Nanobody substitutions against UPF0102 protein A2392_02100

The target is UPF0102 protein A2392_02100 from the Parcubacteria group. Its binding site combines a helical surface with an adjoining β-strand.

Target sequence: MPKKQENKKTGDLGEEIAAKYLKNKGFSIVERNYRKKWGEIDVIARLSTEISIEAGKMGKNKQIGDVSYETGERIHFVEVKSVSYETKQMLELAVSHETYRPEERVDDFKLNQIRKAVETWIIEHNWCGEIQIDVIAVRMVPREKYATVKYIPNVIAE

Starting nanobody (VHH) sequence: EVQLLESGGGEVQPGGSLRLSCAASGFTISSYLMSWYRQAPGKQREWVSEIDSGGSTNYAESVKGRFTISRDNAKNTLYLQMSSLRAEDTAVYYCAKETLGDGGEYYFHWGQGTLVTVKP

Modelled complex:
Amino acid sequence: MPKKQENKKTGDLGEEIAAKYLKNKGFSIVERNYRKKWGEIDVIARLSTEISIEAGKMGKNKQIGDVSYETGERIHFVEVKSVSYETKQMLELAVSHETYRPEERVDDFKLNQIRKAVETWIIEHNWCGEIQIDVIAVRMVPREKYATVKYIPNVIAE
Amino acid sequence: EVQLLESGGGEVQPGGSLRLSCAASGFTISSYLMSWYRQAPGKQREWVSEIDSGGSTNYAESVKGRFTISRDNAKNTLYLQMSSLRAEDTAVYYCAKETLGDGGEYYFHWGQGTLVTVKP
Repeated sequence: MPKKQENKKTGDLGEEIAAKYLKNKGFSIVERNYRKKWGEIDVIARLSTEISIEAGKMGKNKQIGDVSYETGERIHFVEVKSVSYETKQMLELAVSHETYRPEERVDDFKLNQIRKAVETWIIEHNWCGEIQIDVIAVRMVPREKYATVKYIPNVIAE
Repeated sequence: EVQLLESGGGEVQPGGSLRLSCAASGFTISSYLMSWYRQAPGKQREWVSEIDSGGSTNYAESVKGRFTISRDNAKNTLYLQMSSLRAEDTAVYYCAKETLGDGGEYYFHWGQGTLVTVKP
């Protein structure tokens, strides 16, 4: 079994990498490191969409003179998880052989902390749209100056 | 093999200027997103600036208006022109290549860094 290592130092770089990944996928970064006593959110992002006409209701929908709801704007609250490996080979072996991948999950305790922070953010910003909680796993090989990203959307069904 | 070699760091007084260079080999810099990062002593590494394959640039708020990223495609070299330097700009500066891989994976490669010291 290849060994993997967690390193707080690489976690900071991991958040930068995750933010860059999101931008490259069309997200706009709304805020980073949103912190409260009861919880924190690593990255807050939204897809960059513009609806320049009244027809943009019901998601990317249009407005037909009268109706406008469920416009489709969604805020993504992203938890970033970083894991370090000694070599690219060890990273590749771990990805191909592991069946349990804790870096792709959020335990119940952390999820509750994230939910509290999300609720606070929604109130502070008067957000009325959809929300979603996602995970980004960043796998790093610091010795080889290399990292990869895996995006796990919607880790919360309710 | 991707290689990135930063140079141009040194000591400078507040308000001064420096130009960092990042010589790239093993790939064509104009085909990728190229970035600068920095890490101050005892602090976390942070993104500074980027230039994409189309030449569009972006900057961290803390350096906007003072730093300019650019590249010379003929020399395969990335630059960071720093002006109006402050003590808080003291850091090791790193050049990075960013690549979106197959299957949605995202790859970063970075160099060894060059030290910039702004005297108090």

Residues are numbered sequentially along each chain, not by an antibody scheme. All structures and outcomes here are computed predictions rather than measurements, and real binding may differ.

In the starting design, CDR3 and the residue after it run along the target strand: binder Tyr106, Phe108 and Trp110 form backbone hydrogen bonds with target Val149, Ala147 and Lys145, respectively. Their side chains reach the helical surface, while binder Tyr107 and His109 lie against target Tyr146. On the helical side, target Lys20 forms salt bridges with binder Glu50 and Glu98. The binder's framework residues Tyr37, Gln44 and Trp47 rest against target Glu16, Asp12 and Lys20, respectively. Each trial modifies the parent sequence, meaning the best design up to that point.

1. When Phe108→Gly is applied in CDR3, the predicted hold on the target weakens. In the parent sequence, the ring lies against target Ile17 and Lys20 while the backbone pairs with target Ala147. The variant cannot be placed reliably on the target. Glycine removes the nonpolar side chain and makes the backbone more flexible, and either effect could unsettle the strand pairing. Phe108 stays.

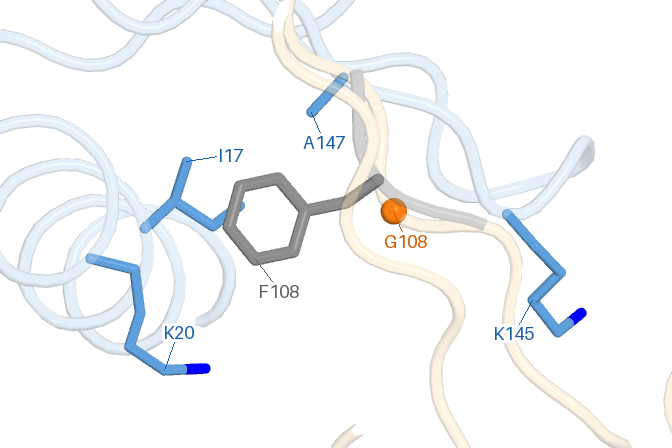
Phe108→Gly overlaid on the parent pose near target Ile17, Lys20 and Ala147, with the old side chain in gray, the new residue in orange and target residues in blue. The close-ups each come from a single predicted structure, whose polar contacts are dashed; the text follows the consensus of the predictions, so the two can differ.

2. The complex formed by the target and the binder bearing Leu33→Gly, Tyr106→Phe and Phe108→Asp is predicted to be looser than with the parent sequence. Binder Leu33, in CDR1, only grazes target Asn24, whereas binder Tyr106 hydrogen-bonds to Asn24 and also rests on target Tyr21 and Val149. No dependable binding geometry emerges for the variant. Phe106 lacks the tyrosine hydroxyl, and Asp108 would put a charge beside the target's nonpolar Ile17, but the effects cannot be separated. None of the substitutions is kept.

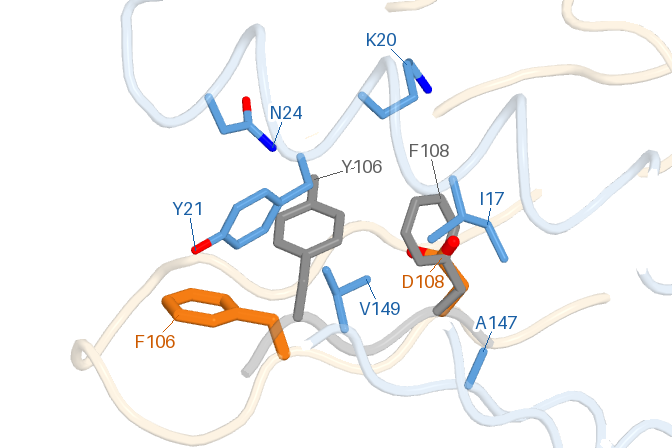
Tyr106→Phe and Phe108→Asp overlaid on the parent pose, with target Ile17, Lys20, Tyr21 and Asn24.

3. Relative to the parent sequence, Glu50→Arg, Glu98→Lys and Gly104→Asp are expected to make the nanobody a poorer binder. Binder Glu50 in CDR2 and Glu98 in CDR3 both pair with target Lys20, while Gly104 in CDR3 lies at the fringe, by target Tyr21 and Val149. The variant's position on the target is uncertain. Surrounding a lysine with positive charges in place of negative ones is a plausible cause, although Asp104 may contribute. The parent sequence is unchanged.

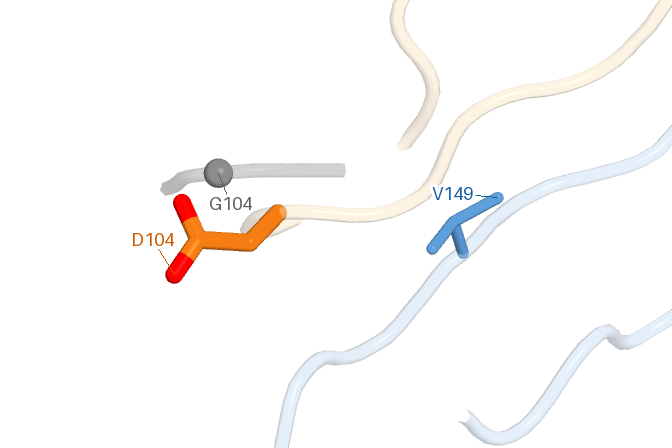
Gly104→Asp overlaid on the parent pose, with target Val149.

4. In the Glu98→Arg variant, the modelled bond with the target is weaker than in the parent sequence. Binder Glu98 both lies against target Lys20 and balances its charge; with arginine, the prediction settles on no clear complex. This isolates one position from the previous trial and suggests that Lys20 favors an acidic neighbor, though arginine's bulk could also matter. Glu98 is retained.

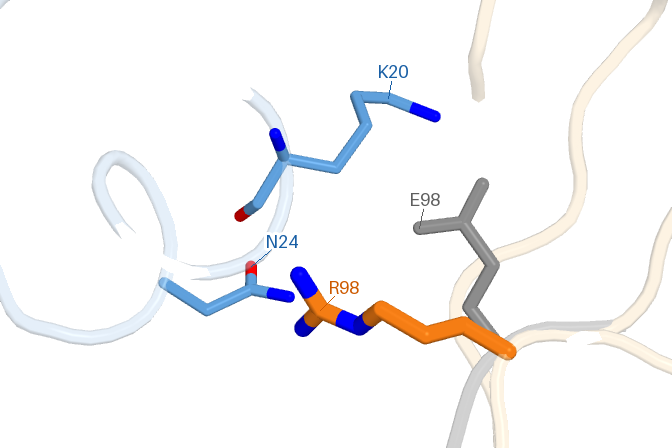
Glu98→Arg overlaid on the parent pose, with target Lys20 and Asn24.

5. When Tyr106→Val is applied, binding is expected to weaken. The binder's tyrosine spans target Tyr21, Asn24 and Val149, linking the helical surface to the strand. The variant has no trustworthy placement from which to read new contacts. Valine is probably too short to cover that span, and its side chain cannot hydrogen-bond to Asn24. The substitution is dropped.

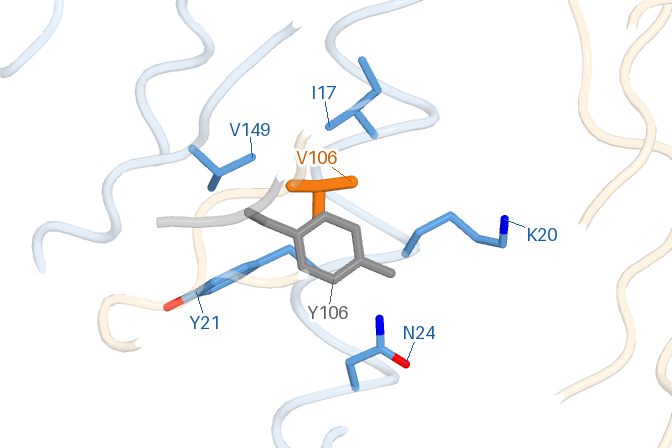
Tyr106→Val overlaid on the parent pose, with target Tyr21, Asn24 and Val149.

6. The complex with the binder bearing Ser56→Arg, in CDR2, is predicted to be tighter than with the parent sequence. Neither serine nor arginine touches the target consistently. Elsewhere, binder Glu98 gains a hydrogen bond to target Asn24, and binder Gln112 settles against target Lys145. Any benefit appears indirect, since contacts at position 56 do not explain it. This variant becomes the parent sequence.

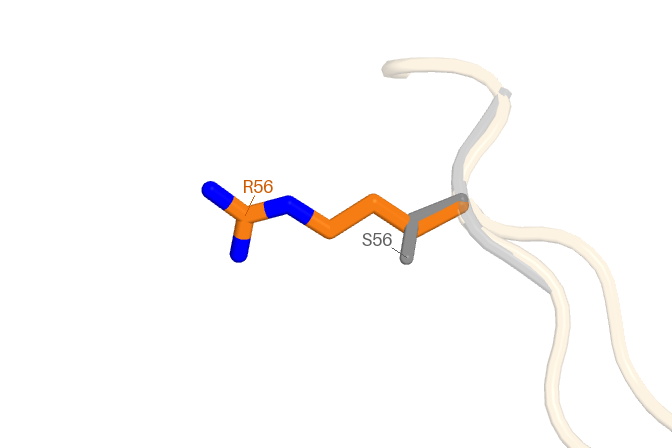
Ser56→Arg with the earlier binder overlaid on the variant's pose and no target residue near enough to draw.

7. Relative to the parent sequence, Glu98→Thr, Tyr106→Thr and Phe108→His make the nanobody a much poorer binder in the prediction. These CDR3 positions supply a salt bridge to target Lys20, hydrogen bonds to target Asn24, and packing against target Tyr21 and Ile17. The variant finds no convincing fit. Loss of the charge at 98, a shorter reach at 106 and a more polar ring at 108 may each play a part. The set is discarded.

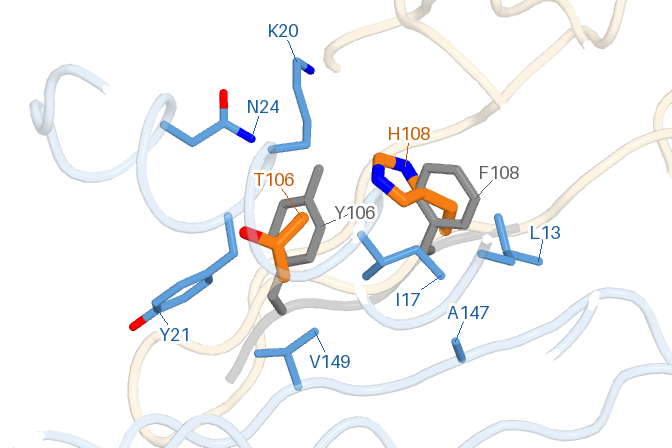
Tyr106→Thr and Phe108→His overlaid on the parent pose, with target Ile17, Lys20, Tyr21 and Asn24.

8. In the His109→Val variant, the computed bond with the target is far weaker than in the parent sequence. There, this CDR3 histidine lies against target Tyr146 and hydrogen-bonds to target Lys88. With valine, the arrangement of the complex becomes uncertain. A flat ring probably suits the neighboring tyrosine better than a short, branched side chain does. His109 stays.

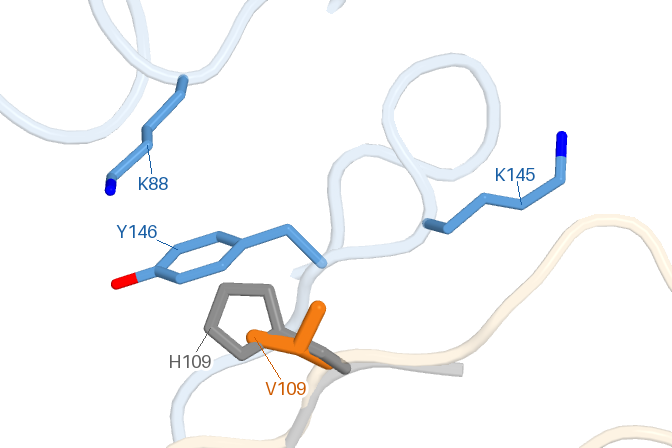
His109→Val with target Lys88, Lys145 and Tyr146.

9. When Ser35→Tyr, Leu100→Asp and Gly104→Val are applied, binding is predicted to weaken sharply. Ser35 in CDR1 and Leu100 and Gly104 in CDR3 make only glancing contact with target Lys20, Lys25 and Tyr21, respectively. The variant cannot be positioned with any certainty, and such light contacts do not explain so large a loss. Crowding by Tyr35 or reduced loop freedom with Val104 is possible, but no substitution is isolated. None carries forward.

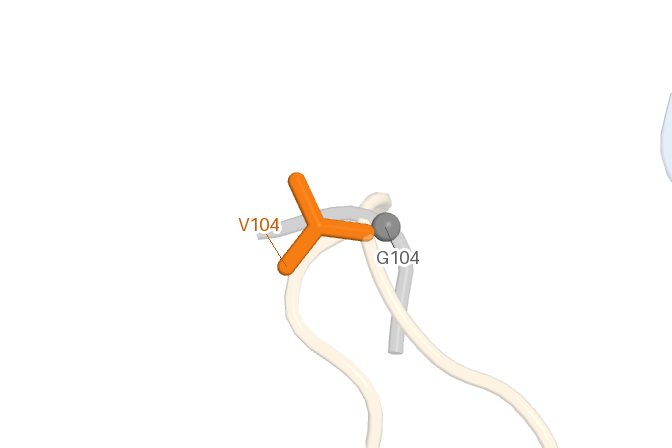
Gly104→Val overlaid on the parent pose, with no target residue near enough to draw.

10. The complex with the binder bearing Leu33→His is expected to be far looser than with the parent sequence. Binder Leu33 only brushes target Lys20 and Asn24, yet the variant has no well-defined binding mode. Direct contacts offer little explanation. The leucine may instead support the nanobody's own loops in their binding shape, and it is retained.

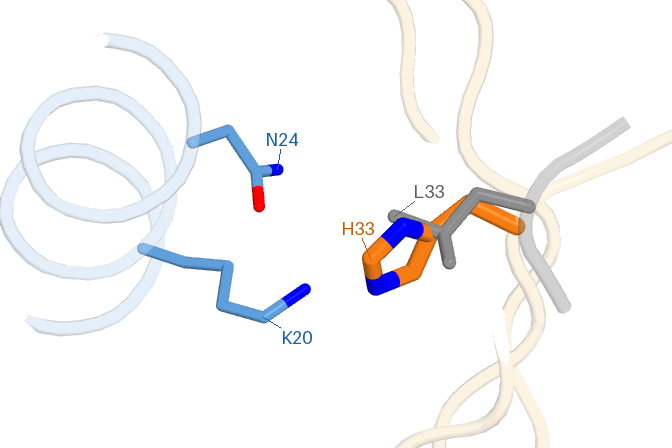
Leu33→His with target Lys20 and Asn24.

11. Relative to the parent sequence, Leu100→Glu is predicted to make the nanobody a better binder. The leucine scarcely reaches target Lys25, whereas glutamate forms a salt bridge with it. The gain probably comes from giving this lysine a complementary charge. Aspartate at the same position belongs to the unfavorable set in trial 9, but it is shorter and is accompanied there by other substitutions. Glu100 joins Arg56 in the parent sequence.

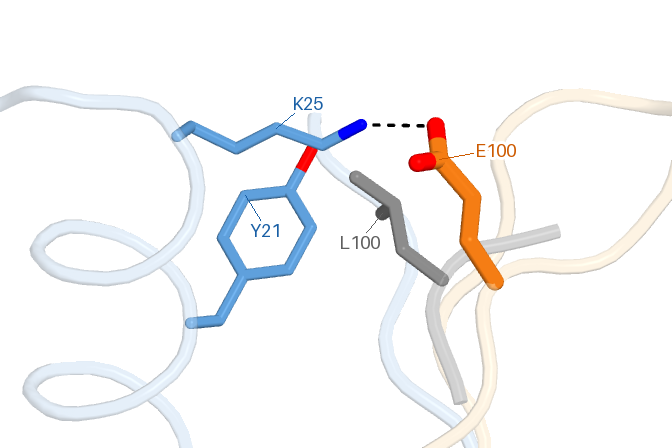
Leu100→Glu with target Tyr21 and Lys25.

12. In the variant with Asn58→Lys, Gly103→Ser and Tyr107→Thr, the modelled bond with the target is stronger than in the parent sequence. Positions 58 in CDR2 and 103 in CDR3 make no lasting target contact before or after. Binder Thr107 keeps the tyrosine's contact with target Tyr146 but gives up Thr148. Elsewhere, binder Gln44 gains packing against target Glu16, and binder Phe108 against target Tyr21. Binder Trp47 loses a backbone hydrogen bond to target Glu16, while binder Tyr106 and Trp110 lose packing against target Val149 and Leu13, respectively. The interface seems to resettle, and no single substitution can be credited. All three enter the parent sequence.

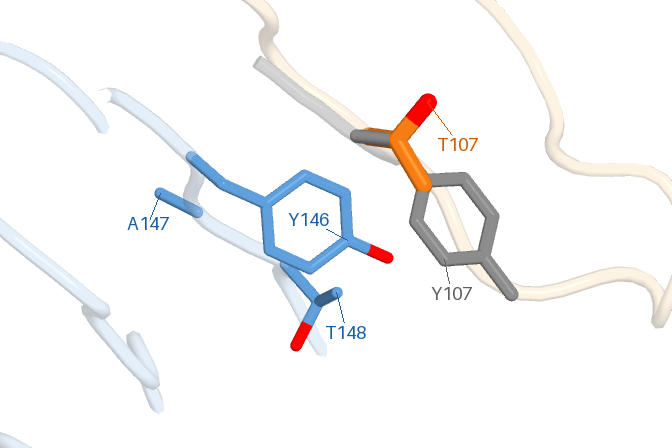
Tyr107→Thr with target Tyr146, Ala147 and Thr148.

13. When Glu105→Thr, Tyr106→Glu and His109→Phe are applied in CDR3, predicted binding stays about the same. Binder position 105 moves its contact from target Thr148 to Lys150. Binder Glu106 no longer rests on target Lys25, but keeps the packing against Tyr21 and Asn24, the hydrogen bond to Asn24 and the backbone pairing with Val149. Binder Phe109 lies against target Tyr146 as histidine does. Binder Gly104 gains backbone hydrogen bonds to target Tyr21 and Tyr151, and binder Thr107 reaches target Thr148, while binder Gln44 loses its packing against target Glu16. Compared with the valine variants, this suggests that reach and hydrogen bonding matter at 106 and a ring matters at 109, although gains may be masking losses. The parent sequence is unchanged.

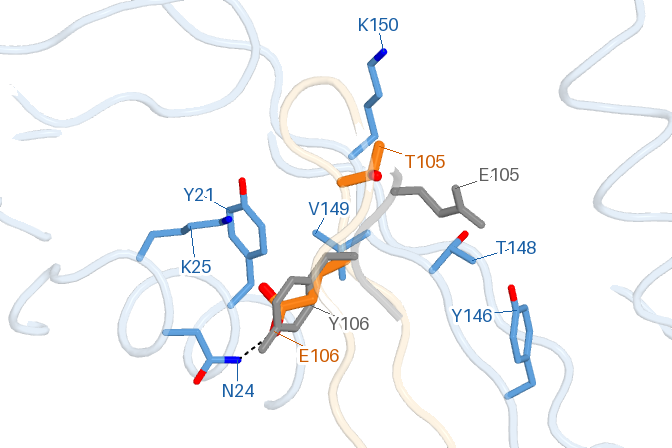
Tyr106→Glu and Glu105→Thr with target Tyr21, Asn24, Lys25, Thr148 and Lys150.

14. The complex with the binder bearing Leu33→Tyr is computed to be far looser than with the parent sequence. Leucine's faint touch on target Lys20 and Asn24 gives way to no consistent contact. Binder Gln44, Tyr106 and Phe108 lose packing against target Glu16, Lys25 and Tyr21, respectively, while binder Trp47 and Trp110 recover the contacts lost in trial 12. As with histidine, a ring at 33 may disturb the neighboring loops and so affect the interface indirectly. Leu33 stays.

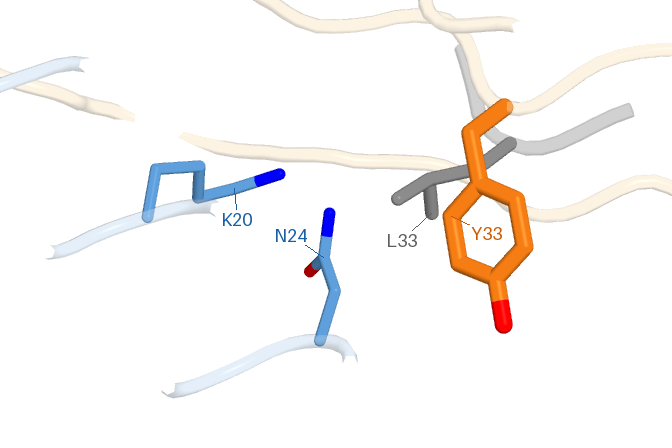
Leu33→Tyr with target Lys20 and Asn24.

15. Relative to the parent sequence, Leu33→Met, Glu105→Tyr and Phe108→Met are expected to make the nanobody a much poorer binder. Binder Met33 and Tyr105 keep the contacts of the residues they replace. Binder Met108 still touches target Ile17 and pairs with Ala147, but lacks the ring's packing against target Lys20, Tyr21 and Val149. Binder Tyr106 loses its hold on target Asn24 and packs against Val149, while binder Gln44, Trp47 and Trp110 change as in trial 14. Reduced coverage at 108 is a plausible contributor, though it is not isolated. The set is dropped.

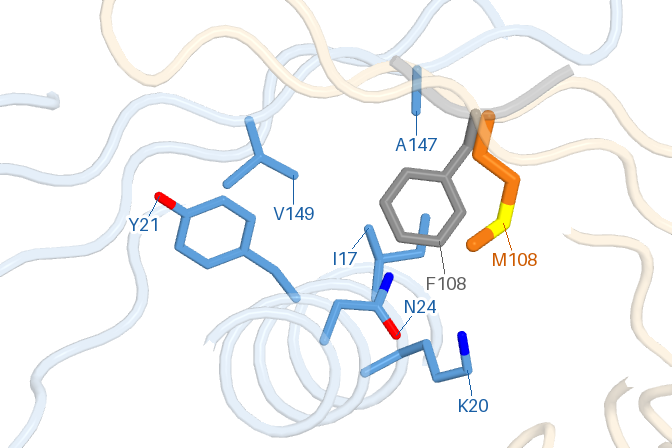
Phe108→Met with target Ile17, Lys20, Tyr21, Ala147 and Val149.

16. In the variant with Leu33→Gly, Glu100→Leu and Thr107→Tyr, the predicted bond with the target is far weaker than in the parent sequence. Binder Leu100 cannot form the salt bridge to target Lys25, and Tyr107 restores a large ring where threonine meets target Tyr146. No reliable complex is obtained. Both restored residues occur in earlier designs that do dock, which casts suspicion on Gly33 without singling it out. None of the substitutions is kept.

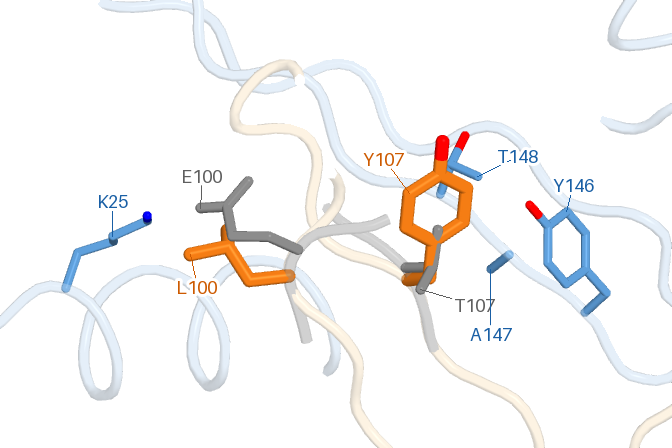
Thr107→Tyr and Glu100→Leu with target Lys25, Tyr146 and Thr148.

The best design overall comes from trial 12 and carries Ser56→Arg, Asn58→Lys, Leu100→Glu, Gly103→Ser and Tyr107→Thr. It is predicted to bind far better than the starting nanobody, and its interface is modelled with confidence.

Final sequence: EVQLLESGGGEVQPGGSLRLSCAASGFTISSYLMSWYRQAPGKQREWVSEIDSGGRTKYAESVKGRFTISRDNAKNTLYLQMSSLRAEDTAVYYCAKETEGDSGEYTFHWGQGTLVTVKP

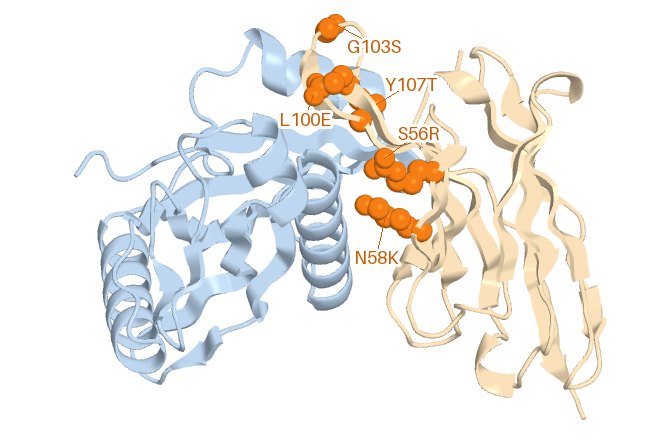
The whole final complex, with the target in pale blue, the binder in pale orange and side chains that differ from the start as orange spheres.

The predictions favor a binder whose residues 106, 108 and 110 pair through their backbones with the target strand from Lys145 to Val149. Phenylalanine suits binder position 108, where it covers target Ile17, Lys20, Tyr21 and Val149. Position 106 appears to need a side chain that reaches target Tyr21 and hydrogen-bonds to Asn24, as tyrosine does and glutamate does in one combination. A ring is favored at 109, against target Tyr146, while threonine suffices at 107. The binder's Gln44, Trp47 and Trp110 supply framework packing, though no trial varies them.

On the helical side, the predictions favor acidic partners for the target's lysines: binder Glu50 and Glu98 for Lys20, and Glu100 for Lys25. Binder Arg56 is also favored, for reasons its contacts do not reveal. The predictions argue against a positive charge at binder position 98, valine at 106 or 109, and removal of the phenyl ring at 108. They also favor keeping binder Leu33, since every variant that replaces it fares worse despite its slight contact with the target.